# Substitutions in a minibinder against a Microbacteriaceae universal stress protein

The binder covered a largely hydrophobic surface of its target, a nucleotide-binding universal stress protein of the UspA family from Microbacteriaceae. This surface comprised an exposed β-strand edge, a helix on either side and the neighboring loops. All structures and binding outcomes described here came from computational prediction, not from measurement.

Target sequence: MNPDPDPTRVLVGVDGSASSVEALRYADGVSKALGRPLEVITTWVSPMSGGYYSRGEWPPEDDAQAAQRDAIATVFGDTPPPRLSARVVPGPAASTLIEESKTAGMLVLGSRGHGGFAGMMLGSVSSACAHHAHCPVLIVRGPAPDGAAASISAQQDAG

Starting binder sequence, 64 residues: MDERLKKAIEEFEDDEDPDFILVIPKDYDDKEKEEIFKEIKRILSEIFPERKRNPEVDYEKKEK

Modelled complex:
Amino acid sequence: MNPDPDPTRVLVGVDGSASSVEALRYADGVSKALGRPLEVITTWVSPMSGGYYSRGEWPPEDDAQAAQRDAIATVFGDTPPPRLSARVVPGPAASTLIEESKTAGMLVLGSRGHGGFAGMMLGSVSSACAHHAHCPVLIVRGPAPDGAAASISAQQDAG
Amino acid sequence: MDERLKKAIEEFEDDEDPDFILVIPKDYDDKEKEEIFKEIKRILSEIFPERKRNPEVDYEKKEK
């Protein structure tokens, strides 16, 4: 956790989806134009306590770190701006981002998360944040590349 | 769905606005909302001028 966050910071939620990468581009632009820090937050879901996963070769935390690193590299290459910081945080994406918004100047999200749902414009995380966040929420419409990443949404189902 | 979010989505889709929706919490006053909308719209138009060549698009709908 960031115990002393800059309350003017531009937060962006990144889960590795194409729309979250586009959200990062927009967040960088706003952060630069306003002279505010840019913070990337990626969440991951802890395994259930007392449970174990027989096929869990990819711990959720490592996947989140990789997705975040790849998104940052996609936007910035080898030279991310000094005003950028990044955190990987355990917990559900929506509630984590809503809590973080209490100490942020703006929250930026892609219109869809992992699943890339083409029907409705907003995914569950962006809809929850738009409804409940404590700061302005900028929701960025990504390109419409829905097919390739649809298999990742199982984490959100908890199923 | 929240009515303010639904309205913002509909305005975004009906006009060829930039590829974003800005939602501001209810407890911001009208002056703050207007300043934020205007500032963010201007910034994003400058960052992506090639994709958004419509500065005459009015984000705040007037019913006049």

In the starting model, the binder's strand paired with the target's, with backbone hydrogen bonds from binder V23, I21 and D19 to target V137, I139 and R141, respectively. The binder's first helix lay against target M121, L122 and A130. Its second helix covered target G29, V30, A33 and L34, along with M106 and P136. Each variant was made from the best design so far and compared with it.

## 1. I9->V, F20->M, L22->G and I47->R

The substitutions I9->V, F20->M, L22->G and I47->R were together predicted to be strongly deleterious. The variant had no reliable docked position, so its contacts could not be read. Previously, binder I9 had rested on target M121 and L122, binder F20 and L22 on target L138, and binder I47 on target G29.

Glycine removes a side chain and tends to destabilize a strand, while arginine brings charge to a nonpolar contact. Either could have contributed, but the effects were not separated. The starting design was kept.

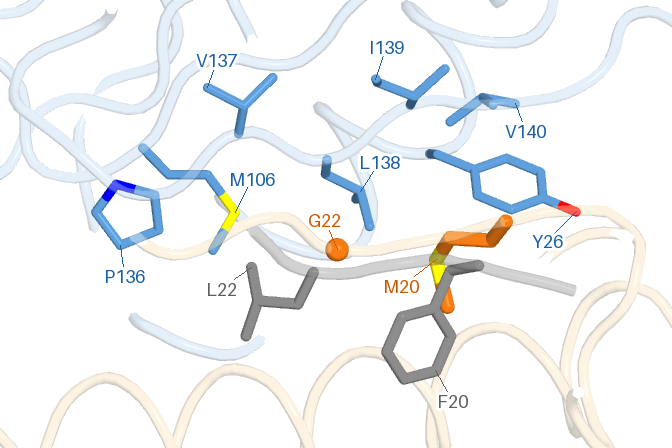
F20->M and L22->G near target Y26, M106 and P136 to V140, with old side chains in gray, new ones in orange and target residues in blue. Dashes in these pictures mark polar contacts in a single prediction; the text follows the consensus of the predictions, so the two can differ.

## 2. M1->P, D2->S, I21->L and F48->A

Predicted binding was stronger with M1->P, D2->S, I21->L and F48->A combined. In the binder's strand, L21 kept the backbone hydrogen bond to target I139 and added packing against it. Binder A48, just beyond the second helix, still touched target Y26. At the N-terminus, neither residue at position 1 engaged the target steadily, and S2 only grazed target H131, to which D2 had been hydrogen-bonded.

The binder shifted, so that its L5 traded target L122 for H131 and its I47 reached target Y26. A closer fit along the strand was a plausible explanation, though no single substitution could be credited. All four were carried forward.

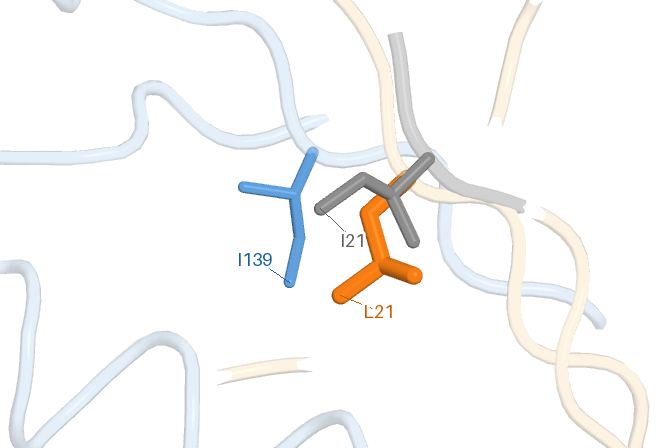
I21->L beside target I139.

## 3. Y28->W

Y28->W was expected to reduce affinity. Binder Y28, in the loop after the strand, had lain on target P136, and tryptophan touched both P136 and C135. The binder moved, bringing its I36 onto target M106 and breaking a hydrogen bond between binder R51 and target Y26. Aromatic rings stack well on proline, but the larger ring may have fitted only by displacing the binder. Tyrosine was retained.

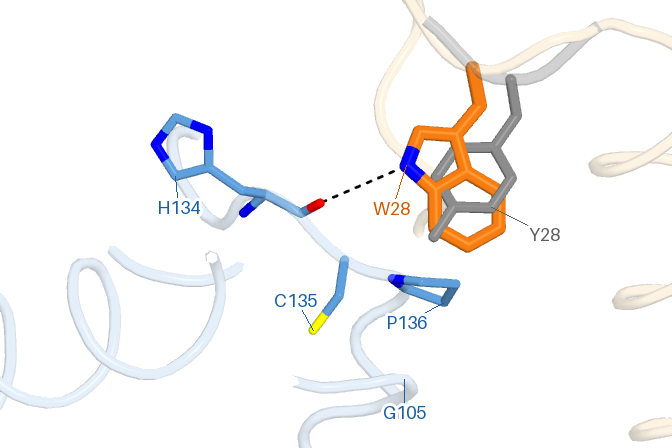
Y28->W with target G105, H134, C135 and P136.

## 4. K62->R

K62->R was predicted to be neutral. Neither side chain made lasting contact with the target from this position near the binder's C-terminus, and the positive charge was conserved. The bond from binder R51 to target Y26 disappeared here too, suggesting that it mattered little by itself. The substitution was not adopted.

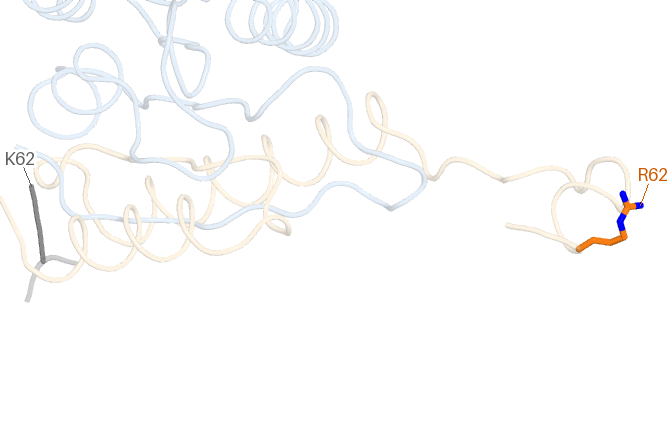
K62->R, with the old binder overlaid on the new pose and no target residue near enough to draw.

## 5. E39->R

With E39->R, predicted binding was essentially unchanged. Both residues leaned from the binder's second helix onto target L34, presumably through the nonpolar stem that glutamate and arginine share. Arginine also placed a like charge near target R36, and binder R51 lost its bond to target Y26, with no evident net cost. E39 stayed.

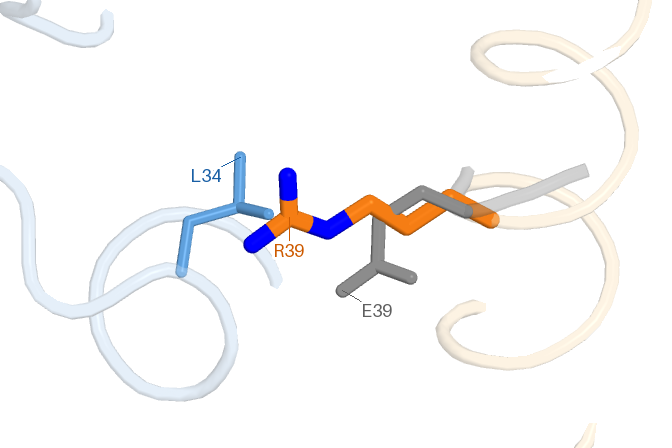
E39->R next to target L34.

## 6. S2->V, Y28->M, I36->L and L44->W

The variant carrying S2->V, Y28->M, I36->L and L44->W was predicted to bind far worse. Binder V2 lost serine's faint contact with target H131, while M28 remained on target P136. In the second helix, L36 added target M106 to its P136 contact, and W44 spread from target L138 onto Y26 and V140.

The binder shifted and its I40 reached target V30. However, binder F20 lost target Y26 and V140, and binder R51 lost its bond to Y26. Tryptophan may have crowded F20 out of its site, although the other substitutions could have shared the blame. None was kept.

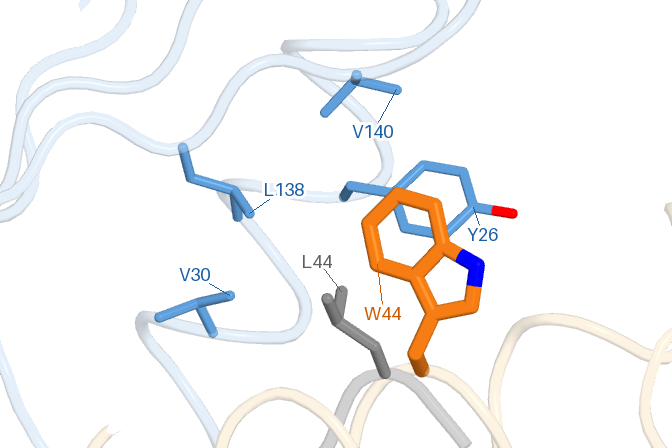
L44->W among target Y26, V30, L138 and V140.

## 7. E32->Q

E32->Q was expected to leave affinity about the same. This position in the binder's second helix had no steady contact with the target before or after, so the lost negative charge probably had little to act on. The best design so far was unchanged.

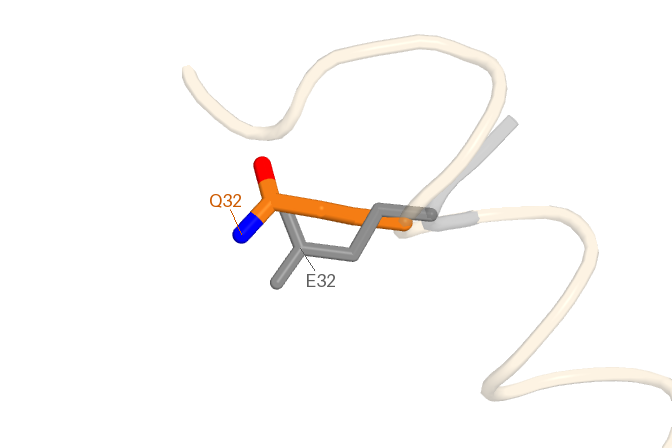
E32->Q, with no target residue close enough to be shown.

## 8. I9->F

I9->F was predicted to neither improve nor impair binding. In the best design so far, I9 of the binder's first helix only brushed target H131, whereas phenylalanine settled on target L122 and A130. This nonpolar patch evidently had room for a ring, but the contacts did not explain why the added packing brought no gain. I9 was retained.

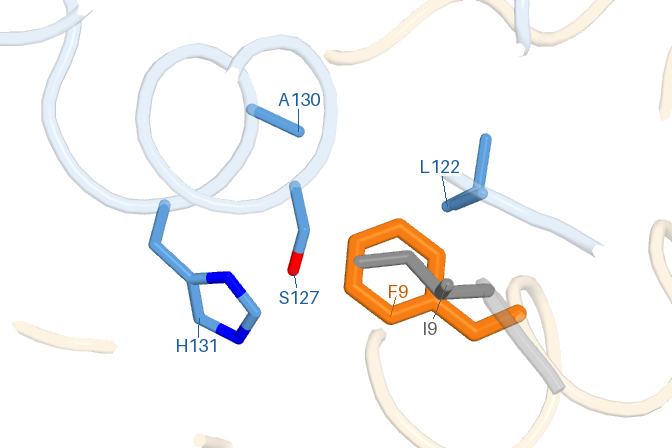
I9->F with target L122, S127, A130 and H131.

## 9. F12->L

The model rated F12->L as neutral for binding. From the binder's first helix, F12 had packed against target S111, I139 and R141, with a backbone hydrogen bond to R141. Leucine held none of these contacts. The binder also moved, its L5 leaving target A130 and H131 and its R51 leaving target Y26. So much lost contact made the result hard to explain. F12 stayed.

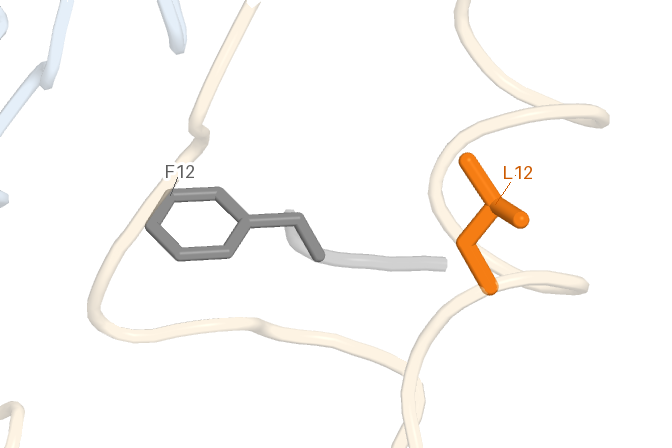
F12->L, with the old binder superimposed on the new pose and no target residue within drawing range.

## 10. L22->H

L22->H was predicted to impair binding severely. Binder L22 had extended from the strand onto target L138, and with histidine there the model found no dependable placement for the binder. Burying a polar ring without hydrogen-bond partners is costly, which probably made histidine unsuitable. The result also made the glycine of variant 1 a stronger suspect. Leucine was kept.

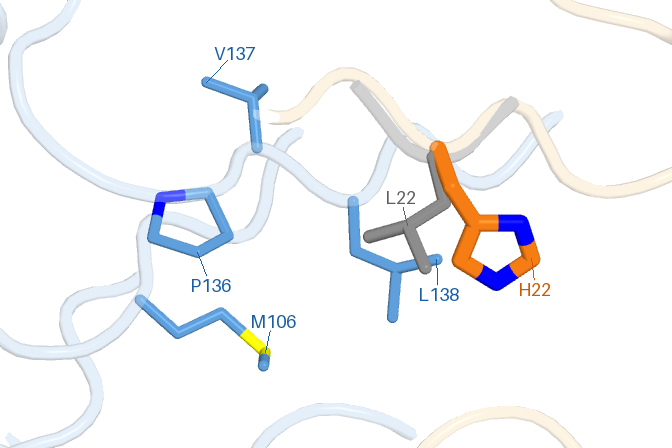
L22->H facing target M106, P136, V137 and L138.

## 11. D29->T

D29->T made no appreciable difference to predicted binding. The binder's position shifted, but neither aspartate nor threonine in this loop formed a stable contact with the target. The substitution was not carried forward.

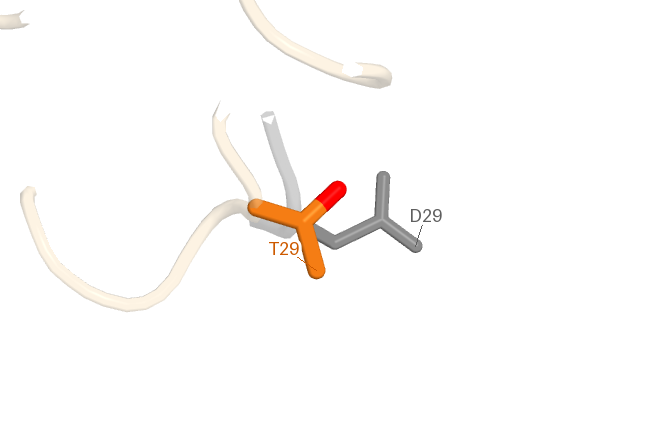
D29->T, with no target residue near enough to appear.

## 12. L22->Y

Predicted binding was weaker with L22->Y. Tyrosine kept leucine's contact with target L138 and also reached target M106 and P136. The binder shifted, its I43 gaining target G29 while its L44 lost target L138 and its R51 lost target Y26.

The ring appeared to take up room at the expense of neighboring packing. Together with the glycine and histidine variants, this suggested that the site suited a medium-sized aliphatic side chain. L22 remained.

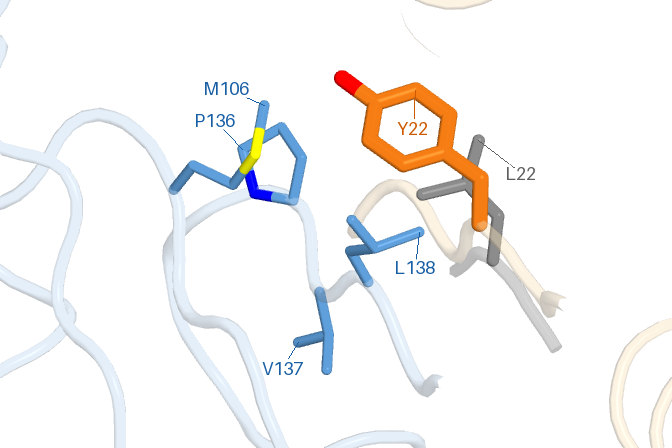
L22->Y against target M106, P136, V137 and L138.

## 13. L5->V

L5->V was predicted to be beneficial. Valine packed from the binder's first helix onto target A130 and H131, just as leucine had, and binder E13 gained contact with target L122. The shorter side chain may have let the helix sit closer while preserving its nonpolar contacts. This variant became the best design so far.

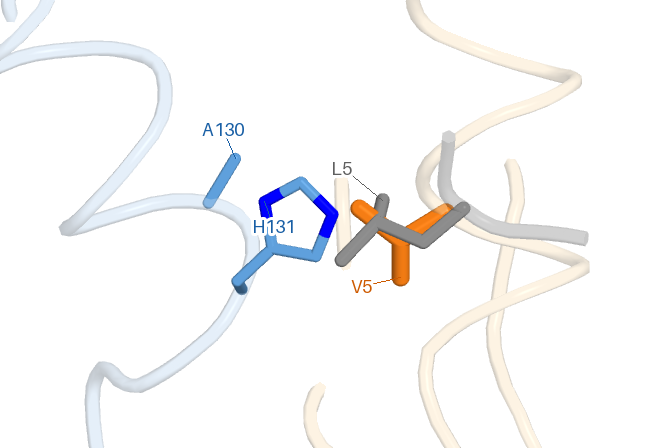
L5->V beside target A130 and H131.

## 14. V23->N

V23->N was expected to reduce affinity sharply. The backbone hydrogen bond from this binder strand position to target V137 survived, but valine's packing on target A130 gave way to a hydrogen bond with the A130 backbone. Binder D15 also lost its backbone hydrogen bond to target R141.

Asparagine is harder to bury than valine and less suited to a strand, and its new bond probably could not repay those costs. V23 was retained.

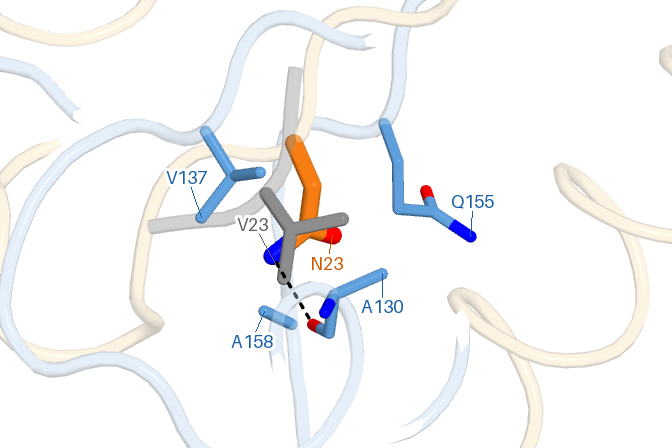
V23->N with target A130, V137, Q155 and A158.

## 15. K6->R

K6->R had a neutral predicted effect on binding. Although the binder shifted, both side chains merely skimmed target H131 from the first helix, consistent with a peripheral position that accepted either positive residue. K6 stayed.

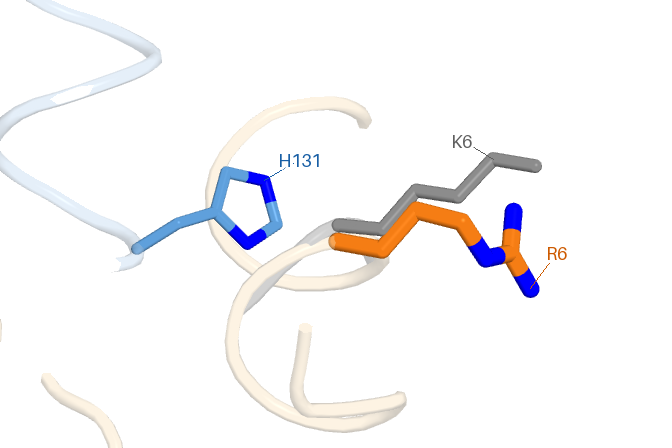
K6->R near target H131.

## 16. I9->V, E16->D, I47->V and A48->I

Together, I9->V, E16->D, I47->V and A48->I were predicted to be deleterious. Binder I9 by now touched target L122 and S127, and valine kept only L122. Binder D16, like E16, made marginal contact with target R141. Binder V47 held target G29 but lost Y26, which binder I48 touched as alanine had.

Elsewhere, binder I40 gained target V30 and binder L44 gained target Y26, while binder F20 lost target V140. Shorter side chains and rearranged packing around Y26 may both have contributed, but no cause was isolated. The set was discarded.

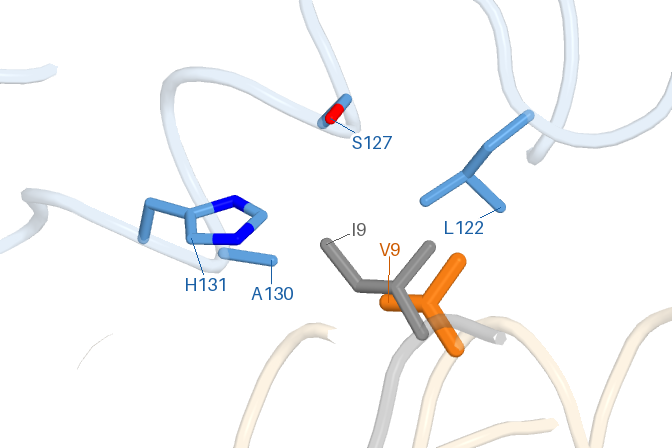
I9->V with target L122, S127, A130 and H131.

## 17. P18->I

P18->I was expected to enhance affinity. In the loop leading into the binder's strand, both residues made a backbone hydrogen bond to target R141. Isoleucine added no packing of its own, but binder F12 gained contact with target S111. Releasing proline's backbone constraint may have let the loop and adjoining helix settle more favorably. I18 was carried forward.

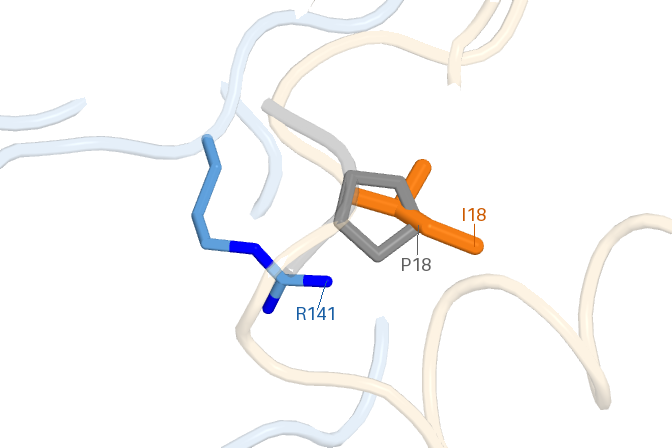
P18->I next to target R141.

## 18. K6->R

Tried again with I18 present, K6->R left predicted binding about where it was. Lysine and arginine each had only a glancing contact with target H131, as in variant 15. Lysine was kept.

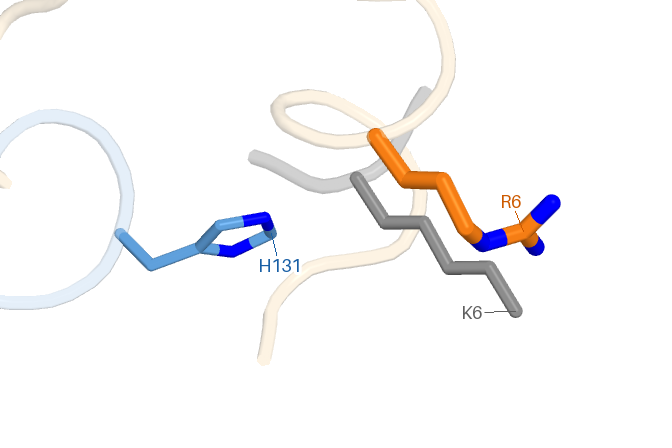
K6->R alongside target H131.

## 19. I24->F

The I24->F variant was predicted to bind worse. Just past the binder's strand, both side chains packed on target P136. With phenylalanine the binder shifted, and its I36 lost P136 while its I40 gained target V30 and L138. The ring may have crowded a proline already shared by several binder residues. I24 was retained.

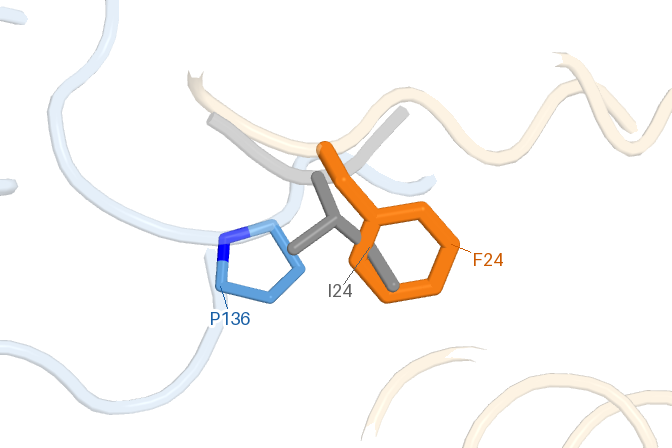
I24->F against target P136.

## The best design and what the target favors

The best design overall was variant 17, which carried M1->P, D2->S, L5->V, P18->I, I21->L and F48->A. It was predicted to bind far better than the starting design, and its interface was modelled with confidence.

Final binder sequence: PSERVKKAIEEFEDDEDIDFLLVIPKDYDDKEKEEIFKEIKRILSEIAPERKRNPEVDYEKKEK

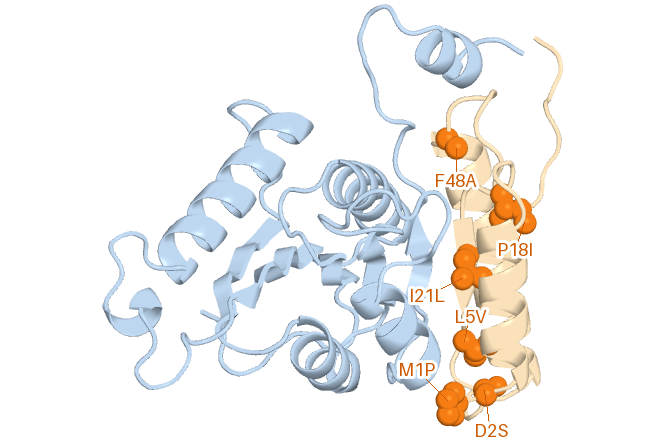
The final complex, with the target in pale blue, the binder in pale orange and side chains differing from the start as orange spheres.

The predictions favored a binder strand paired with target V137, I139 and R141, and lined with nonpolar side chains. Binder L22 on target L138 and binder V23 on target A130 were the most sensitive positions tested singly, and both favored aliphatic residues over polar ones. Binder F20 covered target Y26, L138 and V140, while binder L21, introduced as part of a group, packed on target I139. In the preceding loop, isoleucine was preferred to proline at binder position 18.

On the flanks, the predictions favored hydrophobic residues of moderate size. Valine outperformed leucine at binder position 5, against target A130 and H131. Binder I24, P25, Y28 and I36 surrounded target P136, and binder I40, I43, L44 and I47 covered target M106, L138 and the helix running from Y26 to L34. The substitutions tried singly at binder positions 6, 9, 12, 29, 32, 39 and 62 were tolerated without gain.

The predictions argued against polar residues at binder positions 22 and 23, and against bulkier rings at 22, 24, 28 and possibly 44. Larger side chains often touched more of the target, yet tended to displace their neighbors and weaken predicted binding.